# Reshaping an antibody Fv against a Vagococcus DUF2087 protein

The target is the DUF2087 domain-containing protein from Vagococcus hydrophili: MDEIKKKYFKDNRLTVIPKKEKNKLEVFSYCASFFEEDKEYSEVEINEVIMAFYDDYSIIRRYLVDYHFLERDKYGKVYKKTAKSS

The starting Fv, with heavy chain (HC) and light chain (LC) each numbered sequentially: VH: QVQLKQSGPGLVQPSQSLSITCTVSGFSLTKYGVHWVRQSPGKGLEWLGLIRLQGLTFYSPAFISRLSISEDNSKSQVFFKMNSLQADDTAIYFCARGGEKEAGRYMAYWGQGTSVTVSS VL: DIVMTQSQKFMSTTVGDRVSITCKASQNVNNYLAWYQQKPGQSPKLLIYSASNRYTGVPDRFTGSGSGTDFTLTISNMQSEDLADYFCQQLYSSPSSTFGGGTKLEIK

This is the structural model for those sequences.
Amino acid sequence: MDEIKKKYFKDNRLTVIPKKEKNKLEVFSYCASFFEEDKEYSEVEINEVIMAFYDDYSIIRRYLVDYHFLERDKYGKVYKKTAKSS
Amino acid sequence: QVQLKQSGPGLVQPSQSLSITCTVSGFSLTKYGVHWVRQSPGKGLEWLGLIRLQGLTFYSPAFISRLSISEDNSKSQVFFKMNSLQADDTAIYFCARGGEKEAGRYMAYWGQGTSVTVSS
Amino acid sequence: DIVMTQSQKFMSTTVGDRVSITCKASQNVNNYLAWYQQKPGQSPKLLIYSASNRYTGVPDRFTGSGSGTDFTLTISNMQSEDLADYFCQQLYSSPSSTFGGGTKLEIK
Repeated sequence: MDEIKKKYFKDNRLTVIPKKEKNKLEVFSYCASFFEEDKEYSEVEINEVIMAFYDDYSIIRRYLVDYHFLERDKYGKVYKKTAKSS
Repeated sequence: QVQLKQSGPGLVQPSQSLSITCTVSGFSLTKYGVHWVRQSPGKGLEWLGLIRLQGLTFYSPAFISRLSISEDNSKSQVFFKMNSLQADDTAIYFCARGGEKEAGRYMAYWGQGTSVTVSS
Repeated sequence: DIVMTQSQKFMSTTVGDRVSITCKASQNVNNYLAWYQQKPGQSPKLLIYSASNRYTGVPDRFTGSGSGTDFTLTISNMQSEDLADYFCQQLYSSPSSTFGGGTKLEIK
């Protein structure tokens, strides 16, 4: 059981975006776990995944890109999960 | 390598529930979601729903009131349940997975299908 | 809902022919369009994704073309093993999608 899930999620929905940077990183790292690693997404498809756990999908999508959990092309047409060594 | 194997009943009485298990191998449910599609003589191919990573589910509006998709990741299994079946729910039911990379939204891997007949 | 129309339900052909199967979307779906082959008693097999890209293992005699609302699957040099049902699918509305009604190829 992930401690982040216990603290920040209820019924698979994010309840609050933390204010401290360290906590944001942990929450958004967990949010990244909702995305498939070897898949290309459209922006609409990214929004649909986020809407399943948070209503204001645009702020979450922005955080995931800004914190480098998602990558997008120059035109915002293709998104993918940032590759990690594992 | 990638395989989706389906189990479940072939004959269902009206108003009963349909349960199908899709057992996957060659990939992890932590990395790929699973779609459900049915094929009937009257309506052809219909998308029913999707279970994504962490158990997030998406349902066709036409089926959302009677459809439930869940998973047991430790057993590599996805569970499909549909309630209140009627004669026009007679169909072949499939589970399917997306392809890799740019083919990811397209259904590249399919289970063998579960033929379901709803009899009176 | 985006309606996908395959106006020809049945097409008669002969081995060696060039066959074109059409699919029309009720609205713009960009290139989010797949083609599937299905033989009796079998699951659908992905042939073409993103309107024109052949999936792994698909012979190069299968060609997808079109964008927006009008799409075509072309089979050059028809083989007997190509006798099957062919379905288009839009994934513009992903994760939901809609399929065409299908086109059955038959030998004359």

All structures and changes in binding described here are computed predictions, and none has been measured in an experiment.

## The CDR-H2 tip and CDR-L3

The first mutant puts asparagine in place of HC Gln54, a swap predicted to be damaging relative to the starting design. This CDR-H2 glutamine hydrogen-bonds to target Ser33 and rests against that serine and the neighbouring Phe34, at the end of a helix. Asparagine offers the same amide on a side chain one carbon shorter, so it may lack the reach, although the mutant has no reliable modelled complex to confirm this. The starting design remains the current lead.

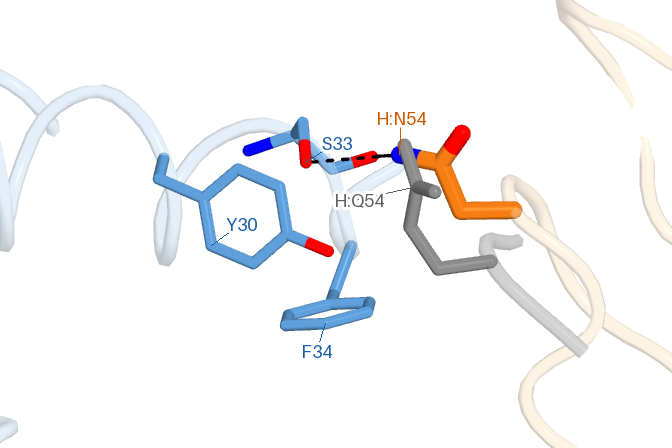
Asparagine in place of HC Gln54 near target Tyr30, Ser33 and Phe34, with the old side chain gray, the new one orange and target residues blue. In every panel, a dashed line is a polar contact in that particular model; only those that persist from model to model count as bonds in the text.

Tyrosine in place of LC Ser94 is predicted to be severely damaging. The small CDR-L3 serine only grazes Glu45 and Glu48 on a target helix. A bulky ring may be hard to fit beside these acids, but the mutant cannot be placed on the target with any certainty, and the serine stays.

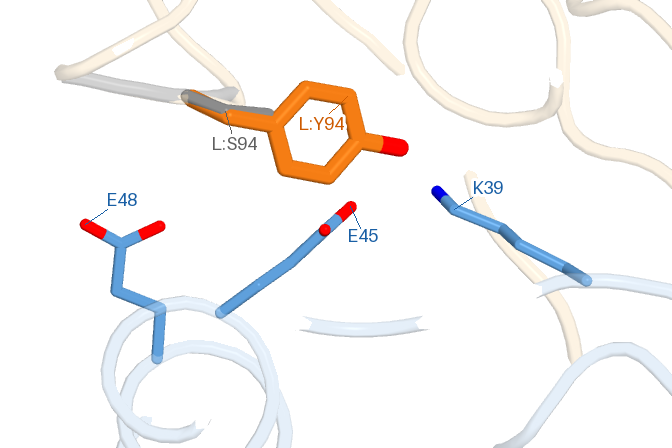
Tyrosine in place of LC Ser94, laid onto the earlier design's pose, with target Lys39, Glu45 and Glu48.

With isoleucine in place of HC Leu56, the predicted effect is damaging. The CDR-H2 leucine lies against a hydrophobic patch formed by target Phe34 and Ala52, while the isoleucine's contacts are uncertain. The two are alike in size and greasiness, but isoleucine branches closer to the backbone, which suggests that shape matters here.

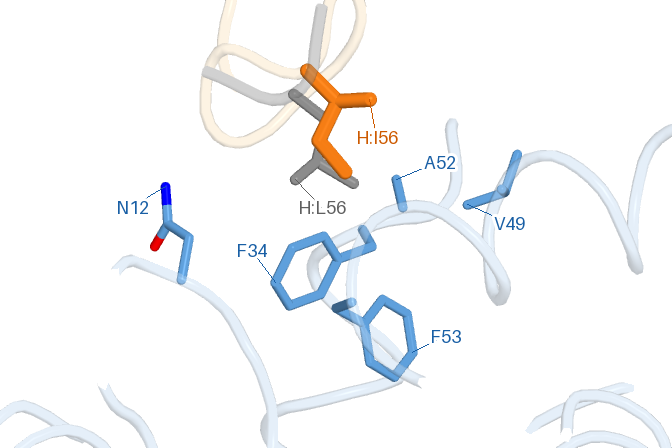
Isoleucine in place of HC Leu56, with target Phe34, Val49, Ala52 and Phe53.

## CDR-H3 and CDR-L3 along the acidic surface

Asparagine in place of HC Lys101 is predicted to be damaging. The backbone of this CDR-H3 lysine hydrogen-bonds to the backbone of target Asp38 and Glu40, and the residue also leans on that aspartate. Asparagine could in principle make the same backbone bonds, but no trustworthy complex emerges. Losing a long, positive side chain beside an acidic loop is one plausible cost.

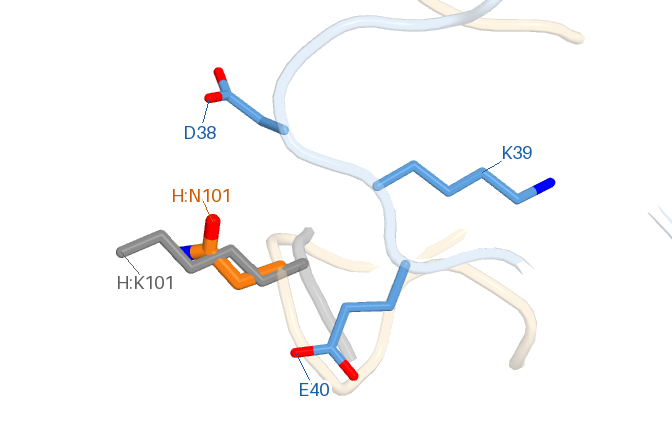
Asparagine in place of HC Lys101, with target Asp38, Lys39 and Glu40.

The next mutant has arginine in place of LC Ser93, and the swap is predicted to be severely damaging. The CDR-L3 serine has no lasting contact with the target, and the mutant's binding arrangement is unresolved, so contacts do not explain the result. The current lead is still the starting design.

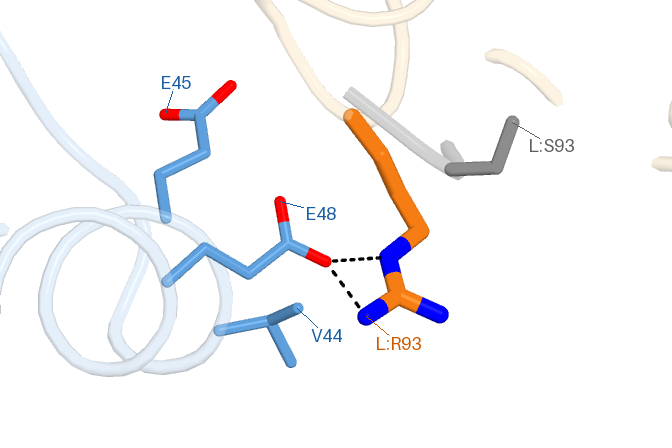
Arginine in place of LC Ser93, with target Val44, Glu45 and Glu48.

## CDR-H2 around target Phe34

Valine in place of HC Gln54 is predicted to be strongly damaging. Valine is short and has no side-chain group to reproduce glutamine's hydrogen bond to target Ser33. Its own contacts cannot be assigned reliably, but together with asparagine it suggests that this position needs length, and perhaps a polar tip.

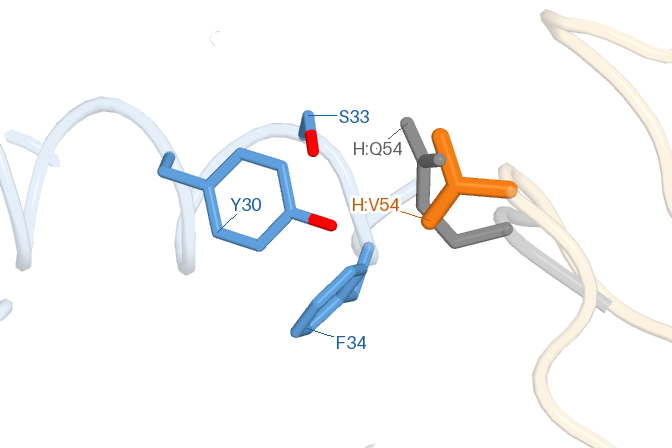
Valine in place of HC Gln54, with target Tyr30, Ser33 and Phe34.

Proline in place of HC Leu53 is predicted to be strongly advantageous. Proline sits against target Phe34, Phe35 and Glu36, just as leucine does. The gains appear in neighbouring CDR-H1, where HC Lys31 now touches target Glu37 and pairs with it backbone to backbone, and HC Tyr32 hydrogen-bonds to target Asp38. Proline is compact and restricts its own backbone, so it may settle CDR-H2 in a way that lets CDR-H1 approach the acidic loop. This mutant becomes the current lead.

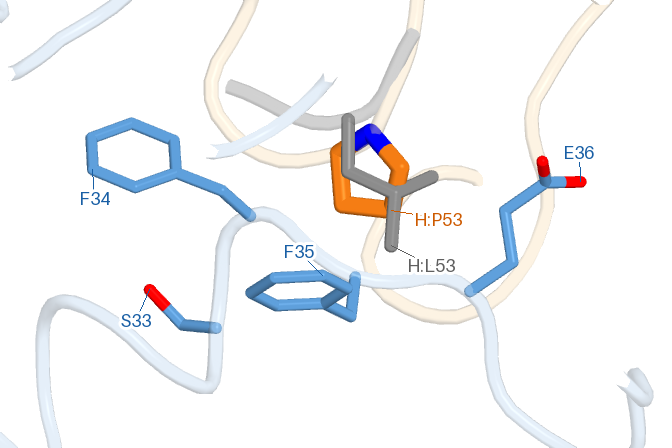
Proline in place of HC Leu53, with target Ser33, Phe34, Phe35 and Glu36.

On that background, arginine in place of HC Gln54 is predicted to be tolerated, with essentially no change. In the current lead, glutamine has its contacts with target Ser33 and Phe34, plus a hydrogen bond from its backbone to target Asn12. Arginine lacks that backbone bond, but keeps the other contacts and reaches target Tyr30. A long side chain with a polar end seems sufficient, though the shorter ones were tried without HC Pro53. Glutamine is retained.

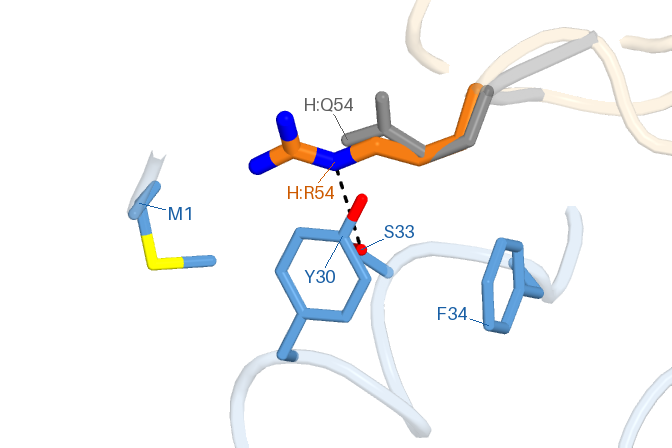
Arginine in place of HC Gln54, with target Tyr30, Ser33 and Phe34.

## The target helix from Val44 to Phe53

Arginine in place of LC Ser93, now alongside HC Pro53, is predicted to be advantageous. Where serine makes no steady contact, arginine lies against target Val44 and Glu48 and forms a salt bridge with the glutamate. LC Ser94 gains hydrogen bonds to target Lys39 and Glu45, and HC Arg105 gains one to the backbone of target Glu40. In exchange, HC Lys101 loses its backbone bond to target Glu40, and HC Phe58 leaves target Ala52.

The same swap is predicted to be severely damaging in the starting design, and the two backgrounds differ only at HC position 53. Perhaps the proline seats the antibody so that arginine can meet its acidic partner. The current lead now carries both swaps.

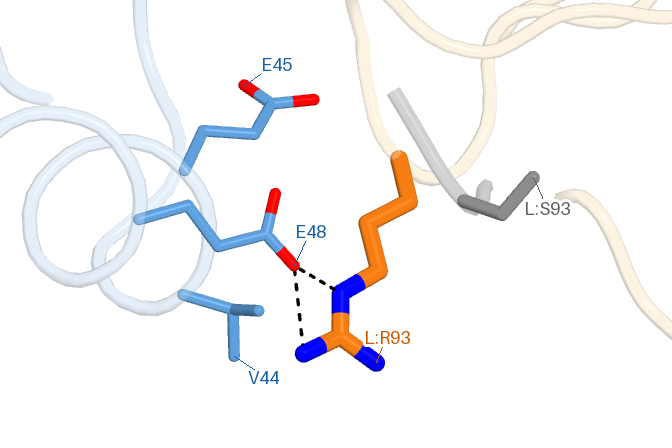
Arginine in place of LC Ser93, beside target Val44, Glu45 and Glu48.

For tryptophan in place of HC Leu56, the prediction is damaging. The large ring keeps leucine's contacts with target Phe34 and Ala52 and extends to target Asn12 and Phe53. Elsewhere, HC Tyr32 comes against target Glu37, while HC Gln54 loses touch with target Tyr30. The extra bulk may disturb the fit of CDR-H2, so a wider footprint need not mean better predicted binding. Leucine stays.

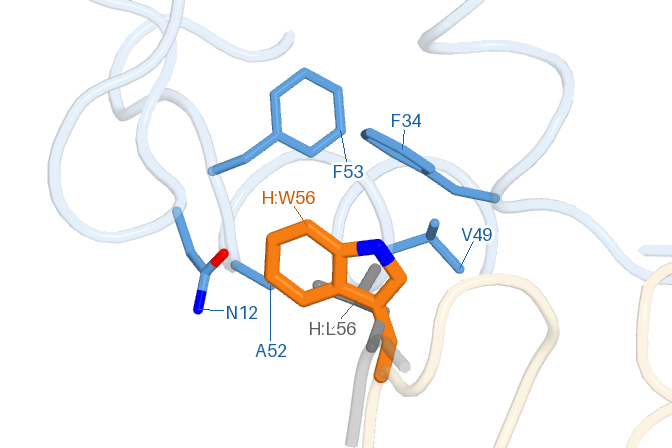
Tryptophan in place of HC Leu56, with target Asn12, Phe34, Ala52 and Phe53.

## CDR-H3 and CDR-H1 at the acidic loop

Glutamate in place of HC Gly104 is predicted to be severely damaging. This CDR-H3 glycine only brushes target Asp38 and Lys39, and the mutant yields no dependable complex. The swap brings negative charge toward a loop already rich in acids and removes glycine's backbone freedom. Either could account for the result.

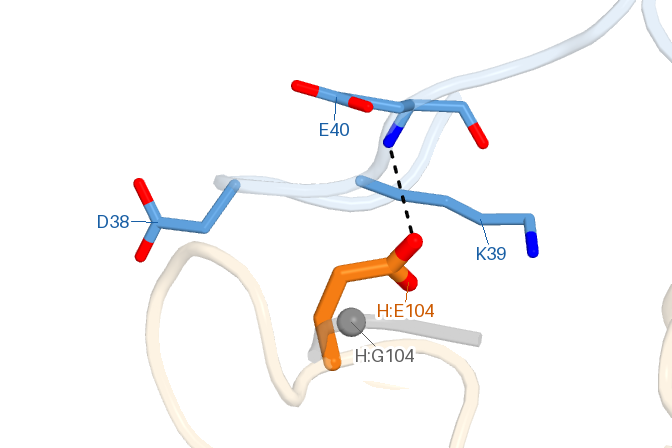
Glutamate in place of HC Gly104, with target Asp38, Lys39 and Glu40.

Putting proline in place of HC Gly33 has a strongly damaging predicted effect. The CDR-H1 glycine hydrogen-bonds through its backbone to target Glu36. Proline has no backbone amide hydrogen to donate and permits few backbone angles, so it may break that bond or bend the loop. How the mutant would sit on the target is unclear.

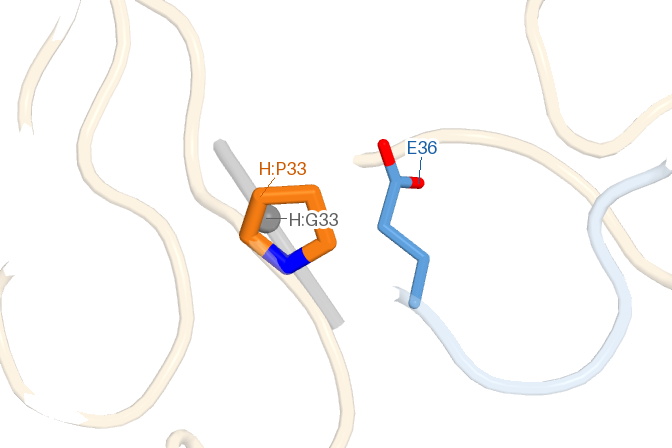
Proline in place of HC Gly33, with target Glu36.

Tyrosine in place of HC Gly33 is likewise predicted to be strongly damaging, again without a credible bound structure. Tyrosine keeps the amide hydrogen, so a missing donor for target Glu36 cannot explain both mutants. More likely, the position has little room for a side chain or needs a conformation that glycine adopts easily. Both glycines remain in the current lead.

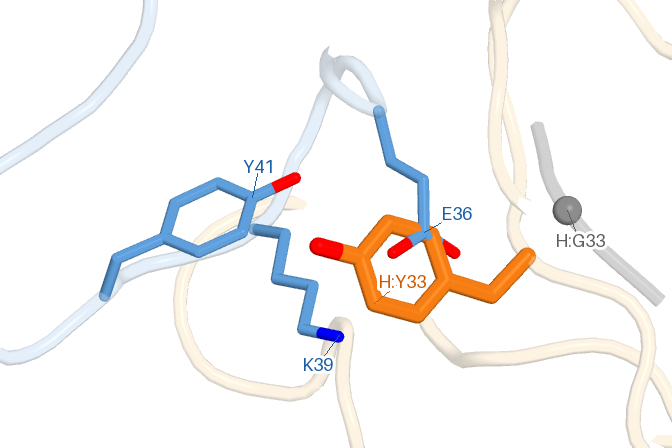
Tyrosine in place of HC Gly33, laid onto the earlier design's pose, with target Glu36, Lys39 and Tyr41.

Arginine in place of HC Tyr32 is predicted to be advantageous. The CDR-H1 tyrosine touches and hydrogen-bonds to target Asp38, whereas arginine bonds to that residue's backbone and forms a salt bridge with target Glu36. A flexible, positive side chain appears to suit this acidic stretch.

Nearby, HC Glu100 comes against target Asp38 and HC Lys101 recovers its backbone bond with target Glu40. HC Arg105 gives up its own bond to that residue and settles against target Glu45. HC Pro53 loses contact with target Phe35, and HC Gln54 loses its hydrogen bond to target Ser33, which therefore seems dispensable here. This mutant becomes the current lead.

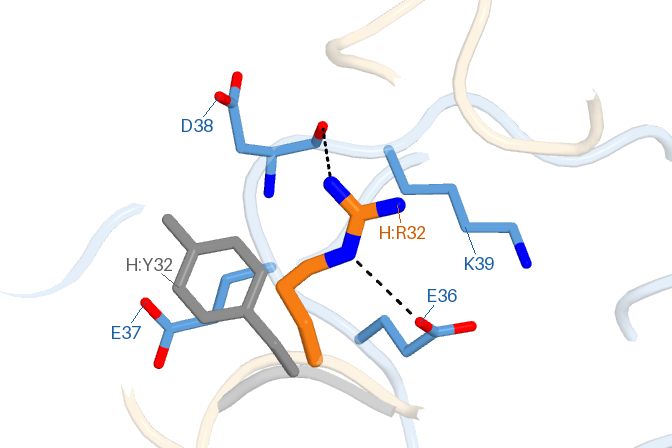
Arginine in place of HC Tyr32, with target Glu36, Glu37, Asp38 and Lys39.

## The hydrophobic patch and its charged surroundings

Histidine in place of HC Leu56 is predicted to be damaging. It touches target Phe34 and Ala52 as leucine does, but HC Gln54 loses contact with target Tyr30, as in the tryptophan mutant. A flat, polar ring is probably a poorer match for this patch. With isoleucine and tryptophan also disfavored, leucine's particular shape is the likeliest common explanation, and it is kept.

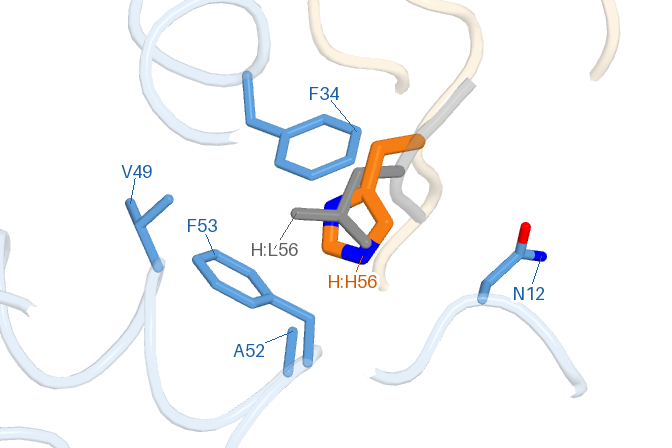
Histidine in place of HC Leu56, with target Phe34, Val49, Ala52 and Phe53.

Alanine in place of HC Glu100 is predicted to be tolerated, leaving the mutant about level with the current lead. The CDR-H3 glutamate rests against target Asp38, which alanine scarcely reaches, and HC Arg32 gains close contact with target Glu36. The glutamate may contribute little, or lost packing may be offset by removing a negative charge near the acids. The swap is not carried forward.

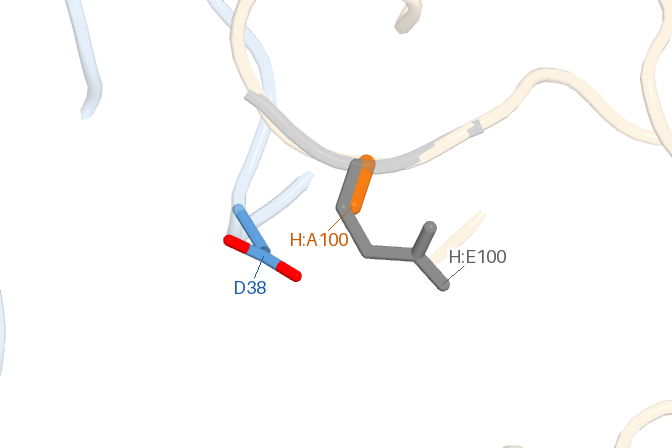
Alanine in place of HC Glu100, with target Asp38.

With lysine in place of LC Arg93, the swap is predicted to be tolerated and roughly neutral. Lysine keeps the contact with target Val44 but lacks arginine's salt bridge to target Glu48. That particular bridge thus appears unnecessary, and a long side chain carrying positive charge near the acidic helix may be enough. Arginine stays.

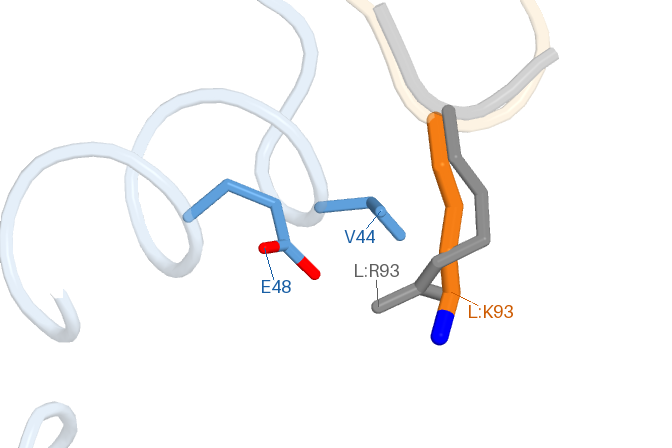
Lysine in place of LC Arg93, with target Val44 and Glu48.

## The whole interface

The best design overall carries HC Arg32, HC Pro53 and LC Arg93. Together these swaps are predicted to be strongly advantageous over the start, and the interface is modelled with confidence.

Its sequence: VH: QVQLKQSGPGLVQPSQSLSITCTVSGFSLTKRGVHWVRQSPGKGLEWLGLIRPQGLTFYSPAFISRLSISEDNSKSQVFFKMNSLQADDTAIYFCARGGEKEAGRYMAYWGQGTSVTVSS VL: DIVMTQSQKFMSTTVGDRVSITCKASQNVNNYLAWYQQKPGQSPKLLIYSASNRYTGVPDRFTGSGSGTDFTLTISNMQSEDLADYFCQQLYRSPSSTFGGGTKLEIK

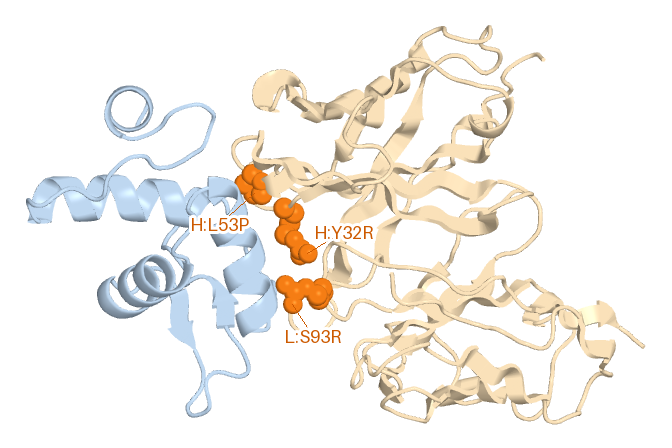
The whole final complex, with the target pale blue, the binder pale orange and the side chains that differ from the start as orange spheres.

Along the target's acidic loop, from Glu36 to Glu40, the predictions favor backbone hydrogen bonds supported by positive side chains. HC Lys31, Gly33 and Lys101 supply the backbone bonds, and HC Arg32 adds a salt bridge. HC position 100 accepts either glutamate or alanine.

Around target Phe34, they favor specific shapes in CDR-H2: proline at HC 53, a long side chain with a polar tip at HC 54, and leucine at HC 56. On the adjoining target helix, HC Arg52 rests on target Val49, HC Arg105 pairs with target Glu45, and arginine or lysine at LC 93 reaches target Val44. The benefit of LC Arg93 appears only with HC Pro53 present.

The predictions argue against short side chains at HC 54, rings or isoleucine at HC 56, asparagine at HC 101, glutamate at HC 104 and tyrosine at LC 94, and against giving up HC Gly33 for proline or tyrosine. Overall, they favor a binder that meets this target's acids with well-placed positive charge, matches its hydrophobic patch in shape, and keeps small residues where room appears limited.